# Nanobody variants against RNA polymerase subunit sigma-70

The target is RNA polymerase subunit sigma-70 from Bacteroidaceae.

Target sequence, possibly a single domain: MKDLTNTSNELVAQIFADYHQSVFFYIYKKIGEKEDAEDLVQDAYLRLLEYRTMLRPDTVKYFLFTIVRNLVSDYFRHLYRKQEASVYLEECGQAQQAVAADTRAVVRDLQKQELMRVKCLPCQRRKIYVMNRFEGKTSADIATELNLSQRTVENHLFISRKEVRNYMKQCI

Starting nanobody, numbered sequentially along the chain: QVQLQESGGGLVQPGGSLRLSCAASGSDFSRYLVGWYRQPPGKQREWVATIFSNGTTIYADSVKGRFAISRDNAKNTVYLQMNDLKPEDTAVYYCNAHRSSSNSWGQGTQVTVSS

Folding the sequences together gives this model.
């Protein structure tokens, strides 16, 4: 984009184009329901629009993911109030089942295969991998944000990278 | 997987109007986020307008008040009504549909505004 001082609407449109997949992956990892995750992606950008006068190019990514985290939290609060859904919070198995069928049917892209394997990671390790790989955060940033030691974060990254790499070799 | 086909472009004089259509096949279009983009001669593609699955719309400042995006989910079609056209609106117009990791583009339709 040639004009880096674009309007707030254009900043939102650009952030959507750049981060749509990362936002979808983050949400889907957490909630395990593909269609609900798709809807929350759109809700995140609609919510971002409500704050468009506050958006700056250098902070909009972090603002977006703050909105995303709040939407995921709200999603589980609504599920919890519907009685039966509360026991499924943070369950990795449902994410695998819902995603595996669609991914194999739709796309054979290596990026899609990476996402498929990442959804099988244990929840904290998956969160750390996504924050580093797709959100571009350093081990130090992740450690601060999650209230963990940097060594703990690096160990999770080491293990998760190994597991994802091994899976990706089988796809090639 | 969604296949998009734009139509409705053409030659029009300044101040005129056109309505572009983006028809989809292959998937339920109602849940897609759909955008219109344009590529002016010799320039990079630029964003024009977006309509979300819930019907909310946003516009680039250059077209706000002159263009209106809408959708007809029964026909799997998104429209761009372009009013008060100006020479700077001359471009190839593309529609784009997003769902999950799916990112589909149409082939484009030419809009030329000249006196």
């Amino acid at each position: 984009m040639k004009d880096l001082t674009n309007t707030s609407n254009e900043l939102v449109a650009q952030i959507f184009a750049d981060y749509h997949q990362s936002v979808f992956f983050y949400i889907y990892k957490k909630i395990g329901e593909k269609e609900d995750a798709e809807d929350l992606v759109q809700d995140a950008y609609l919510r971002l629009l409500e704050y468009r006068t506050m958006l700056r190019p250098d902070t909009v990514k972090y603002f977006l993911f703050t909105i995303v985290r709040n939407l995921v939290s709200d999603y589980f609060r609504h599920l919890y109030r519907k009685q039966e859904a509360s026991v499924y919070l943070e369950e990795c198995g449902q994410a695998q089942q819902a995603v595996a069928a669609d991914t194999r049917a739709v796309v054979r892209d290596l990026q899609k295969q990476e996402l498929m394997r990442v959804k099988c990671l244990p929840c904290q390790r998956r969160k750390i991998y996504v924050m580093n790989r797709f959100e571009g955060k350093t081990s130090a940033d992740i450690a601060t944000e999650l209230n963990l030691s940097q060594r703990t974060v690096e160990n999770h990254l080491f293990i998760s990278r190994k597991e994802v790499r091994n899976y990706m070799k089988q796809c090639i | 997987q969604v296949q998009l086909q734009e139509s409705g472009g053409g030659l029009v004089q300044p101040g005129g109007s056109l309505r572009l259509s983006c028809a989809a096949s292959g998937s339920d279009f109602s849940r897609y986020l759909v955008g219109w983009y344009r590529q002016p001669p010799g320039k990079q593609r630029e964003w024009v307008a977006t309509i979300f699955s819930n019907g909310t719309t946003i516009y680039a400042d250059s077209v706000k008040g002159r263009f209106a995006i809408s959708r007809d989910n029964a026909k799997n079609t998104v429209y761009l009504q372009m009013n008060d056209l100006k020479p700077e609106d001359t471009a190839v117009y593309y529609c784009n549909a997003h769902r999950s990791s799916s990112n589909s583009w149409g082939q484009g339709t030419q809009v030329t505004v000249s006196s």

Every structure and every effect on binding described here is a computational prediction, not a measurement.

## The CDR loops along the target helices

The first variant pairs p.Phe52Tyr in the binder's CDR2 with p.Ser100Gln in CDR3, and predicted affinity decreases sharply from the start. Originally, Phe52 rests against target Tyr45, Leu46 and Leu49, while Ser100 hydrogen-bonds to target Glu38. With both side chains enlarged, the binder cannot be placed reliably, and neither edit can be blamed alone.

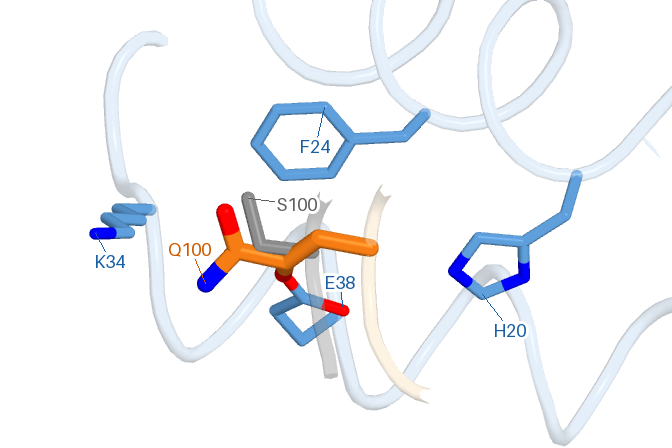
The p.Ser100Gln edit, with the old side chain gray, the new one orange, and target His20, Phe24, Lys34 and Glu38 blue. Here and below, any dashes link polar atoms that lie close in one sampled model; the discussion ignores those that don't recur across predictions.

In CDR2, p.Thr56Val is expected to hurt binding. Threonine and the similarly shaped valine both lie against target Leu46, so the contacts do not explain the loss.

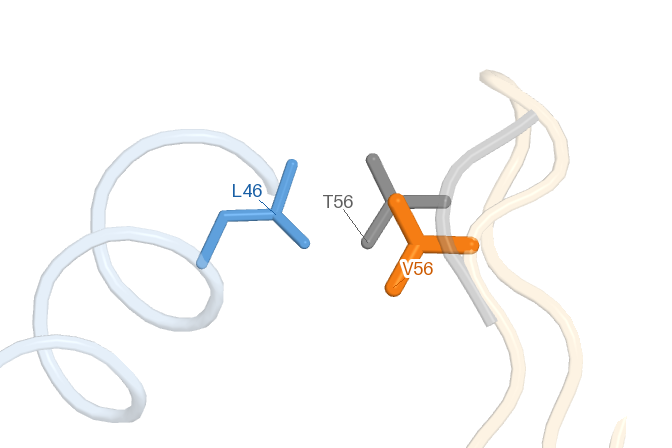
The p.Thr56Val edit beside target Leu46.

The CDR1 edit p.Arg31Thr is predicted to impair binding severely. Arg31 forms salt bridges with target Glu35 and Asp39, plus a backbone hydrogen bond to Gln42. The variant has no dependable binding geometry, plausibly because short, neutral threonine cannot complement this acidic patch.

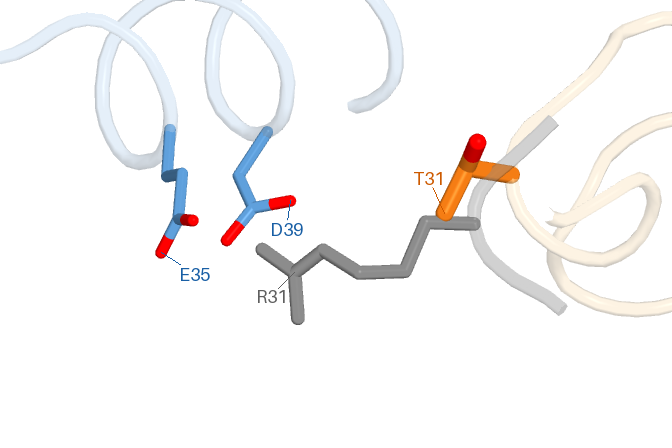
The p.Arg31Thr edit with target Glu35 and Asp39.

Together, p.Phe52Val and p.Ser53Asp in CDR2 score far below the starting design. One removes the ring from a hydrophobic patch, and the other replaces a hydrogen-bond partner of target Gln42 with a negative charge near an acidic surface. Either could explain why the modelled complex becomes uncertain.

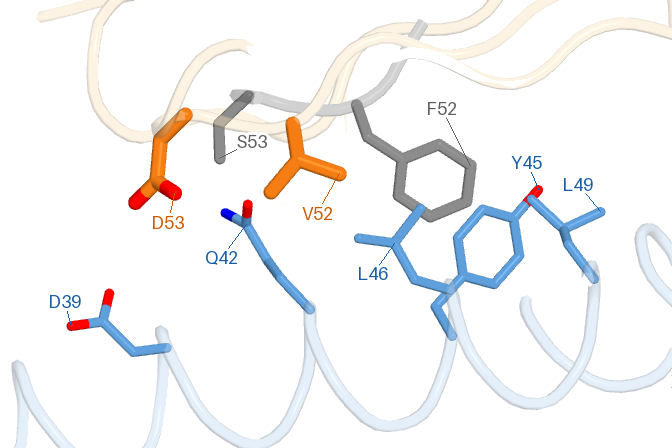
The p.Phe52Val and p.Ser53Asp edits with target Asp39, Gln42, Tyr45, Leu46 and Leu49.

With p.Leu33Val in CDR1, predicted affinity is much lower. Leu33 sits against target Phe16 and Gln42, and the shorter, beta-branched valine may fail to fill that space. The variant's placement is too uncertain to assign new contacts.

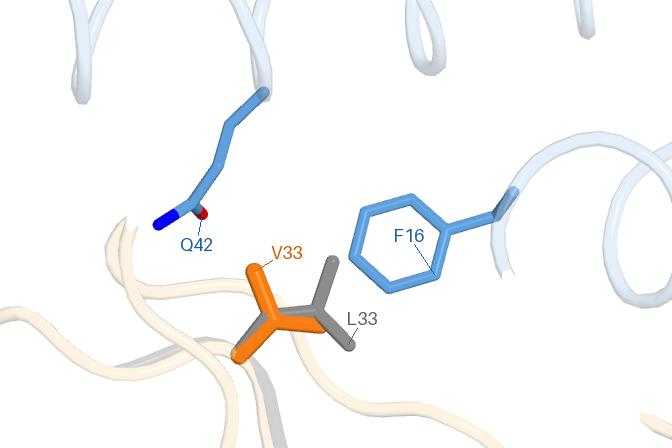
The p.Leu33Val variant laid onto the earlier design's pose, with target Phe16 and Gln42.

In CDR2, p.Phe52His leaves predicted affinity about the same. The binder shifts, and histidine gives up target Tyr45 and Leu49, keeps Leu46, meets Gln42 and hydrogen-bonds to Asp43. Binder Leu33 also trades target Phe16 for Tyr45. The new contacts may offset the lost hydrophobic packing, and the start remains the best design so far.

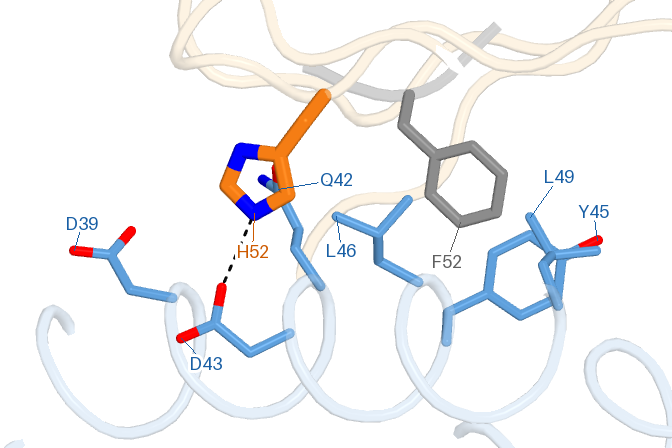
The p.Phe52His edit among target Asp39, Gln42, Asp43, Tyr45, Leu46 and Leu49.

## Around target Phe16 and Leu46

The CDR3 edit p.His98Gln is predicted to improve binding. Histidine leans on target Phe16, whereas glutamine contacts target His20 and hydrogen-bonds to it. The flexible amide may suit this polar partner well enough to outweigh the loss of Arg99's salt bridges to target Glu35 and Asp39 and Ser100's backbone bond to Glu38. This variant becomes the best design so far.

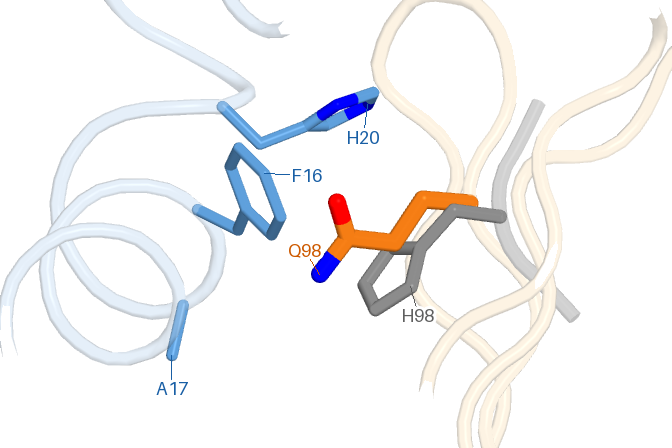
The p.His98Gln edit with target Phe16, Ala17 and His20.

On that background, p.Thr56Ala in CDR2 makes little difference to predicted affinity and is not kept. Alanine only grazes target Leu46, suggesting that threonine's closer contact contributes little.

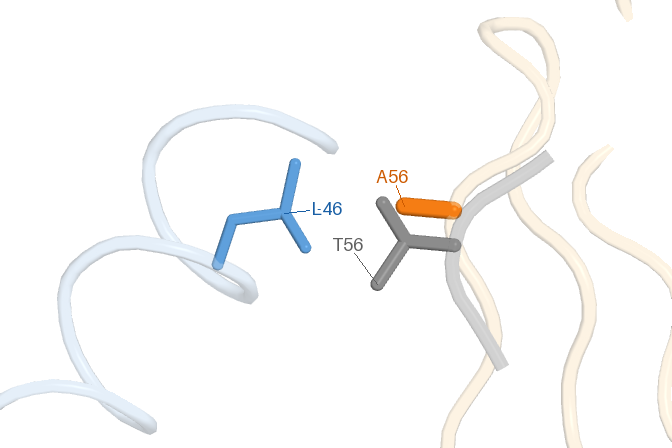
The p.Thr56Ala edit next to target Leu46.

The variant with p.Leu33Glu in CDR1 scores far below the best design so far. Leucine lies against target Gln42, but with glutamate no reliable complex emerges. Burying a carboxylate near an acidic helix is probably costly.

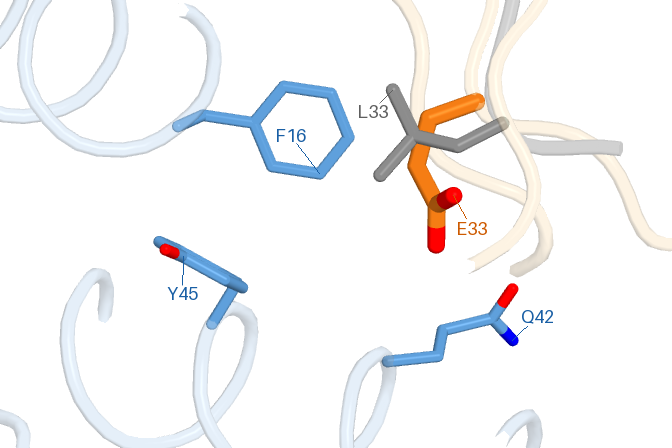
The p.Leu33Glu edit with target Phe16, Gln42 and Tyr45.

With p.Phe52Trp in CDR2, predicted affinity decreases. In the Gln98 design, Phe52 reaches target Phe16 and Gln42 as well as Tyr45, Leu46 and Leu49. Tryptophan loses Phe16 and Gln42, and binder Leu33 also comes away from Gln42. The bulkier ring seems to fit less well, even though binder Arg99 regains its earlier salt bridges.

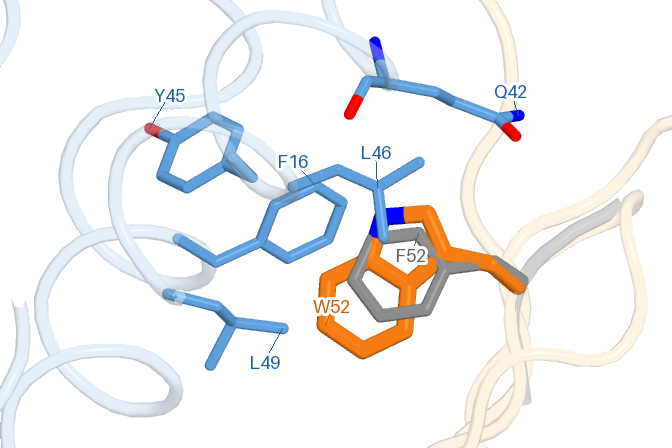
The p.Phe52Trp edit among target Phe16, Gln42, Tyr45, Leu46 and Leu49.

## CDR3 near target His20 and Glu38

The edit p.Ser100Gly is expected to help binding. Glycine keeps the backbone hydrogen bond to target His20 but gives up serine's contacts with Phe24 and Glu38. Meanwhile, binder Ser101 settles against target Phe24, and Arg99 recovers its salt bridge to target Asp39. Removing the side chain may let the loop seat more comfortably, and Gly100 is carried forward with Gln98.

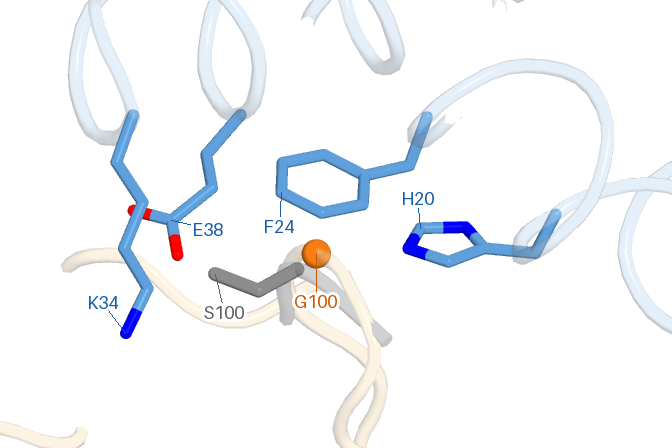
The p.Ser100Gly edit with target His20, Phe24, Lys34 and Glu38.

Next door, p.Arg99Tyr scores about level with the best design so far and is not adopted. Salt bridges to target Glu38 and Asp39 give way to packing against Lys34 and Glu38. CDR3 loses its hydrogen bonds to target His20, while binder Leu33 gains contact with His20 and Tyr45. The charge at position 99 thus appears replaceable.

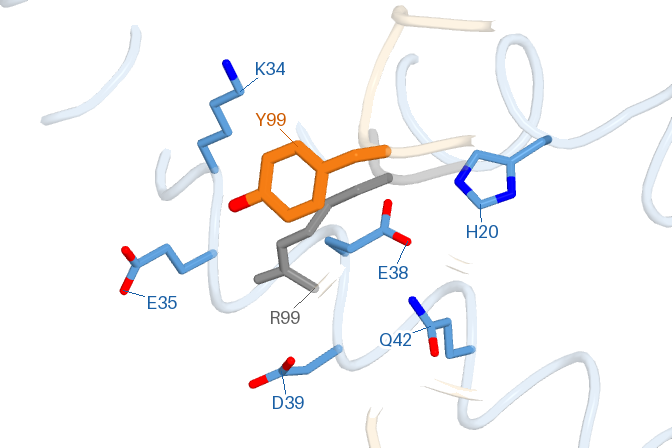
The p.Arg99Tyr edit with target His20, Lys34, Glu35, Glu38, Asp39 and Gln42.

## CDR2 and the patch around target Leu49

Combining p.Phe52Tyr in CDR2 with p.Ser101Gly in CDR3 is predicted to impair binding greatly. Tyrosine holds target Tyr45, Leu46 and Leu49 but loses Phe16. Glycine retains the backbone bond to target Gln21 but no longer touches Phe24 or Phe25. Both variants containing Tyr52 fare badly, which casts suspicion on its hydroxyl, though neither isolates it.

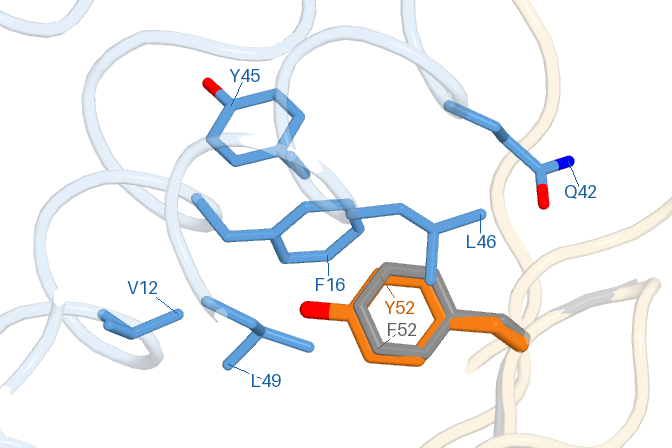
The p.Phe52Tyr edit with target Val12, Phe16, Gln42, Tyr45, Leu46 and Leu49.

With p.Asn54Arg and p.Ile58Val, both in CDR2, predicted affinity increases. Asn54 hardly reaches target Leu46, whereas arginine forms a salt bridge with Asp43. Valine keeps isoleucine's contacts with target Asn9 and Leu49 but drops Phe16. Elsewhere, binder Arg31 gains a salt bridge to target Glu38, while Gln98 loses its hydrogen bond to target His20 and Arg99 its bridge to Asp39. Better charge pairing is a plausible cause, but the edits cannot be credited separately, and both are kept.

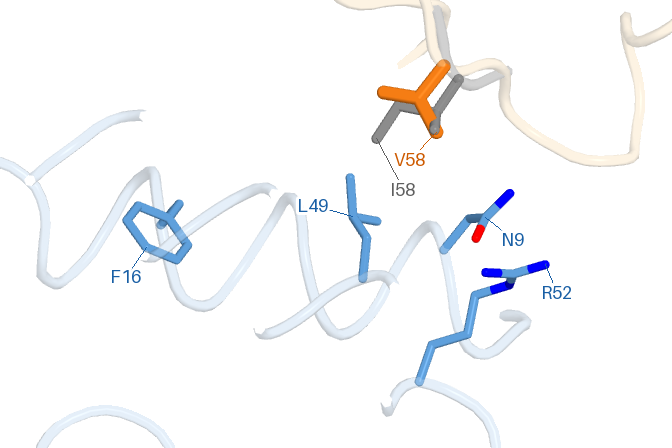
The p.Ile58Val edit with target Asn9, Phe16, Leu49 and Arg52.

## CDR1 and CDR3, at the rim and the acidic patch

The pair p.Asp28Gly in CDR1 and p.Asn103Asp in CDR3 leaves predicted affinity essentially unchanged and is not retained. Neither original residue touches the target consistently. Gly28 likewise stays clear, and Asp103 only brushes target Gln21.

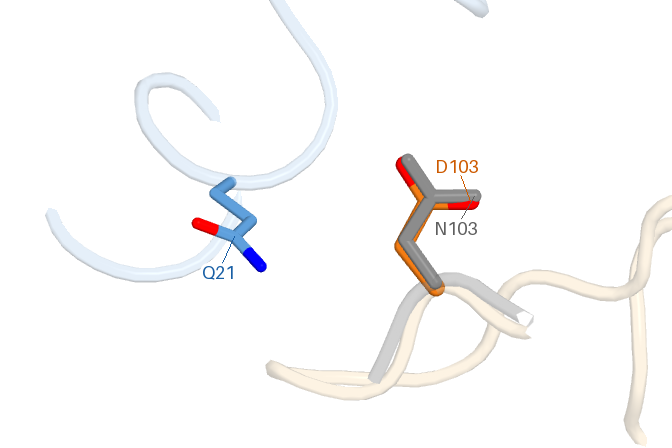
The p.Asn103Asp edit near target Gln21.

For p.Arg31Asn in CDR1, predicted affinity is lower. The backbone hydrogen bond to target Gln42 survives, but the salt bridges to Glu38 and Asp39 and the contacts with Glu35 disappear. As with threonine, a short neutral side chain seems a poor substitute for arginine's reach and charge.

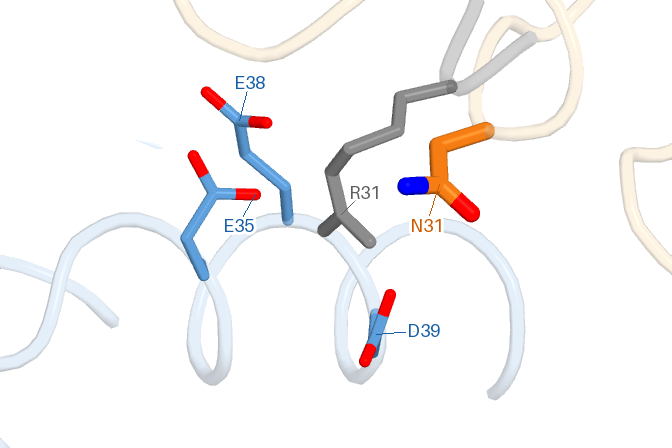
The p.Arg31Asn edit with target Glu35, Glu38 and Asp39.

Alone, p.Asn103Asp is expected neither to help nor to hurt, and is again left out. Some contacts rearrange elsewhere, mostly around target Phe16, but neither side chain at this CDR3 position steadily engages the target.

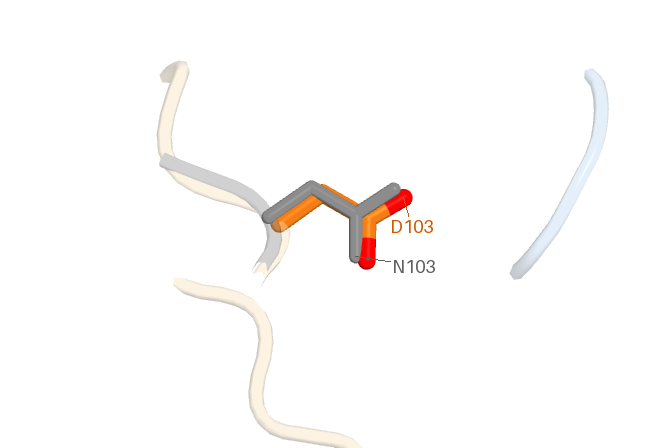
The p.Asn103Asp edit, with no target residue close enough to draw.

A variant joining p.Arg54Ser in CDR2 and p.Gly100Arg in CDR3 scores far below the best design so far. It removes the arginine that pairs with target Asp43 and adds bulk where glycine skims target His20, Gln21, Phe24 and Glu38. No trustworthy arrangement results, and lost charge pairing, loop crowding or both could be responsible.

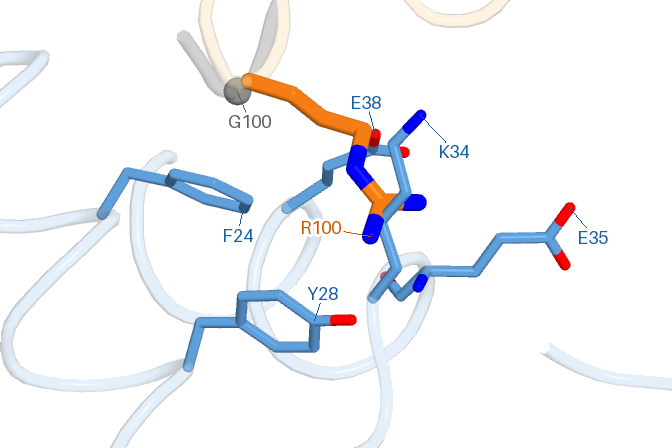
The p.Gly100Arg edit, with the variant laid onto the earlier design's pose, beside target Phe24, Tyr28, Lys34, Glu35 and Glu38.

## The whole interface

The best design overall carries p.Asn54Arg, p.Ile58Val, p.His98Gln and p.Ser100Gly. Its predicted affinity is much higher than that of the start, and its interface is modelled with confidence.

Final nanobody: QVQLQESGGGLVQPGGSLRLSCAASGSDFSRYLVGWYRQPPGKQREWVATIFSRGTTVYADSVKGRFAISRDNAKNTVYLQMNDLKPEDTAVYYCNAQRGSSNSWGQGTQVTVSS

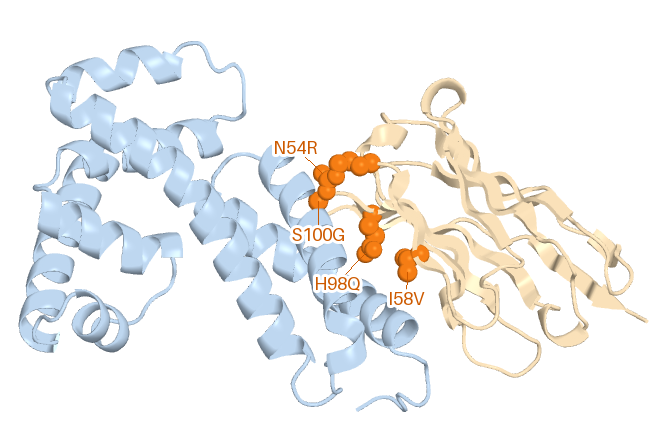
The final complex, with the target pale blue, the binder pale orange and side chains that differ from the start as orange spheres.

The predictions favor a binder that offers long, positive side chains to the target's acidic helix. Arg31 engages target Glu35, Glu38 and Asp39, and Arg54 reaches target Asp43, although its benefit is seen only alongside Val58. Nearby, they favor closely fitted hydrophobic residues: Leu33 against target Gln42 and Tyr45, and Phe52 across those residues, Leu46 and Leu49. Histidine is a comparable alternative at 52 in a shifted pose. Ser53 hydrogen-bonds to target Gln42, while framework Trp47, never edited, covers target Asn9, Glu10 and Ala13.

In CDR3, the predictions prefer glutamine at 98 beside target His20 and glycine at 100, with Ser101 meeting target Gln21 and Phe25. Binder position 99 tolerates tyrosine, 103 aspartate and 56 alanine. The predictions argue against short neutral residues at 31, valine or glutamate at 33, tryptophan at 52 and valine at 56. Tyrosine or valine at 52, aspartate at 53, serine at 54, long side chains at 100 and glycine at 101 are also suspect, though each appears only in paired edits.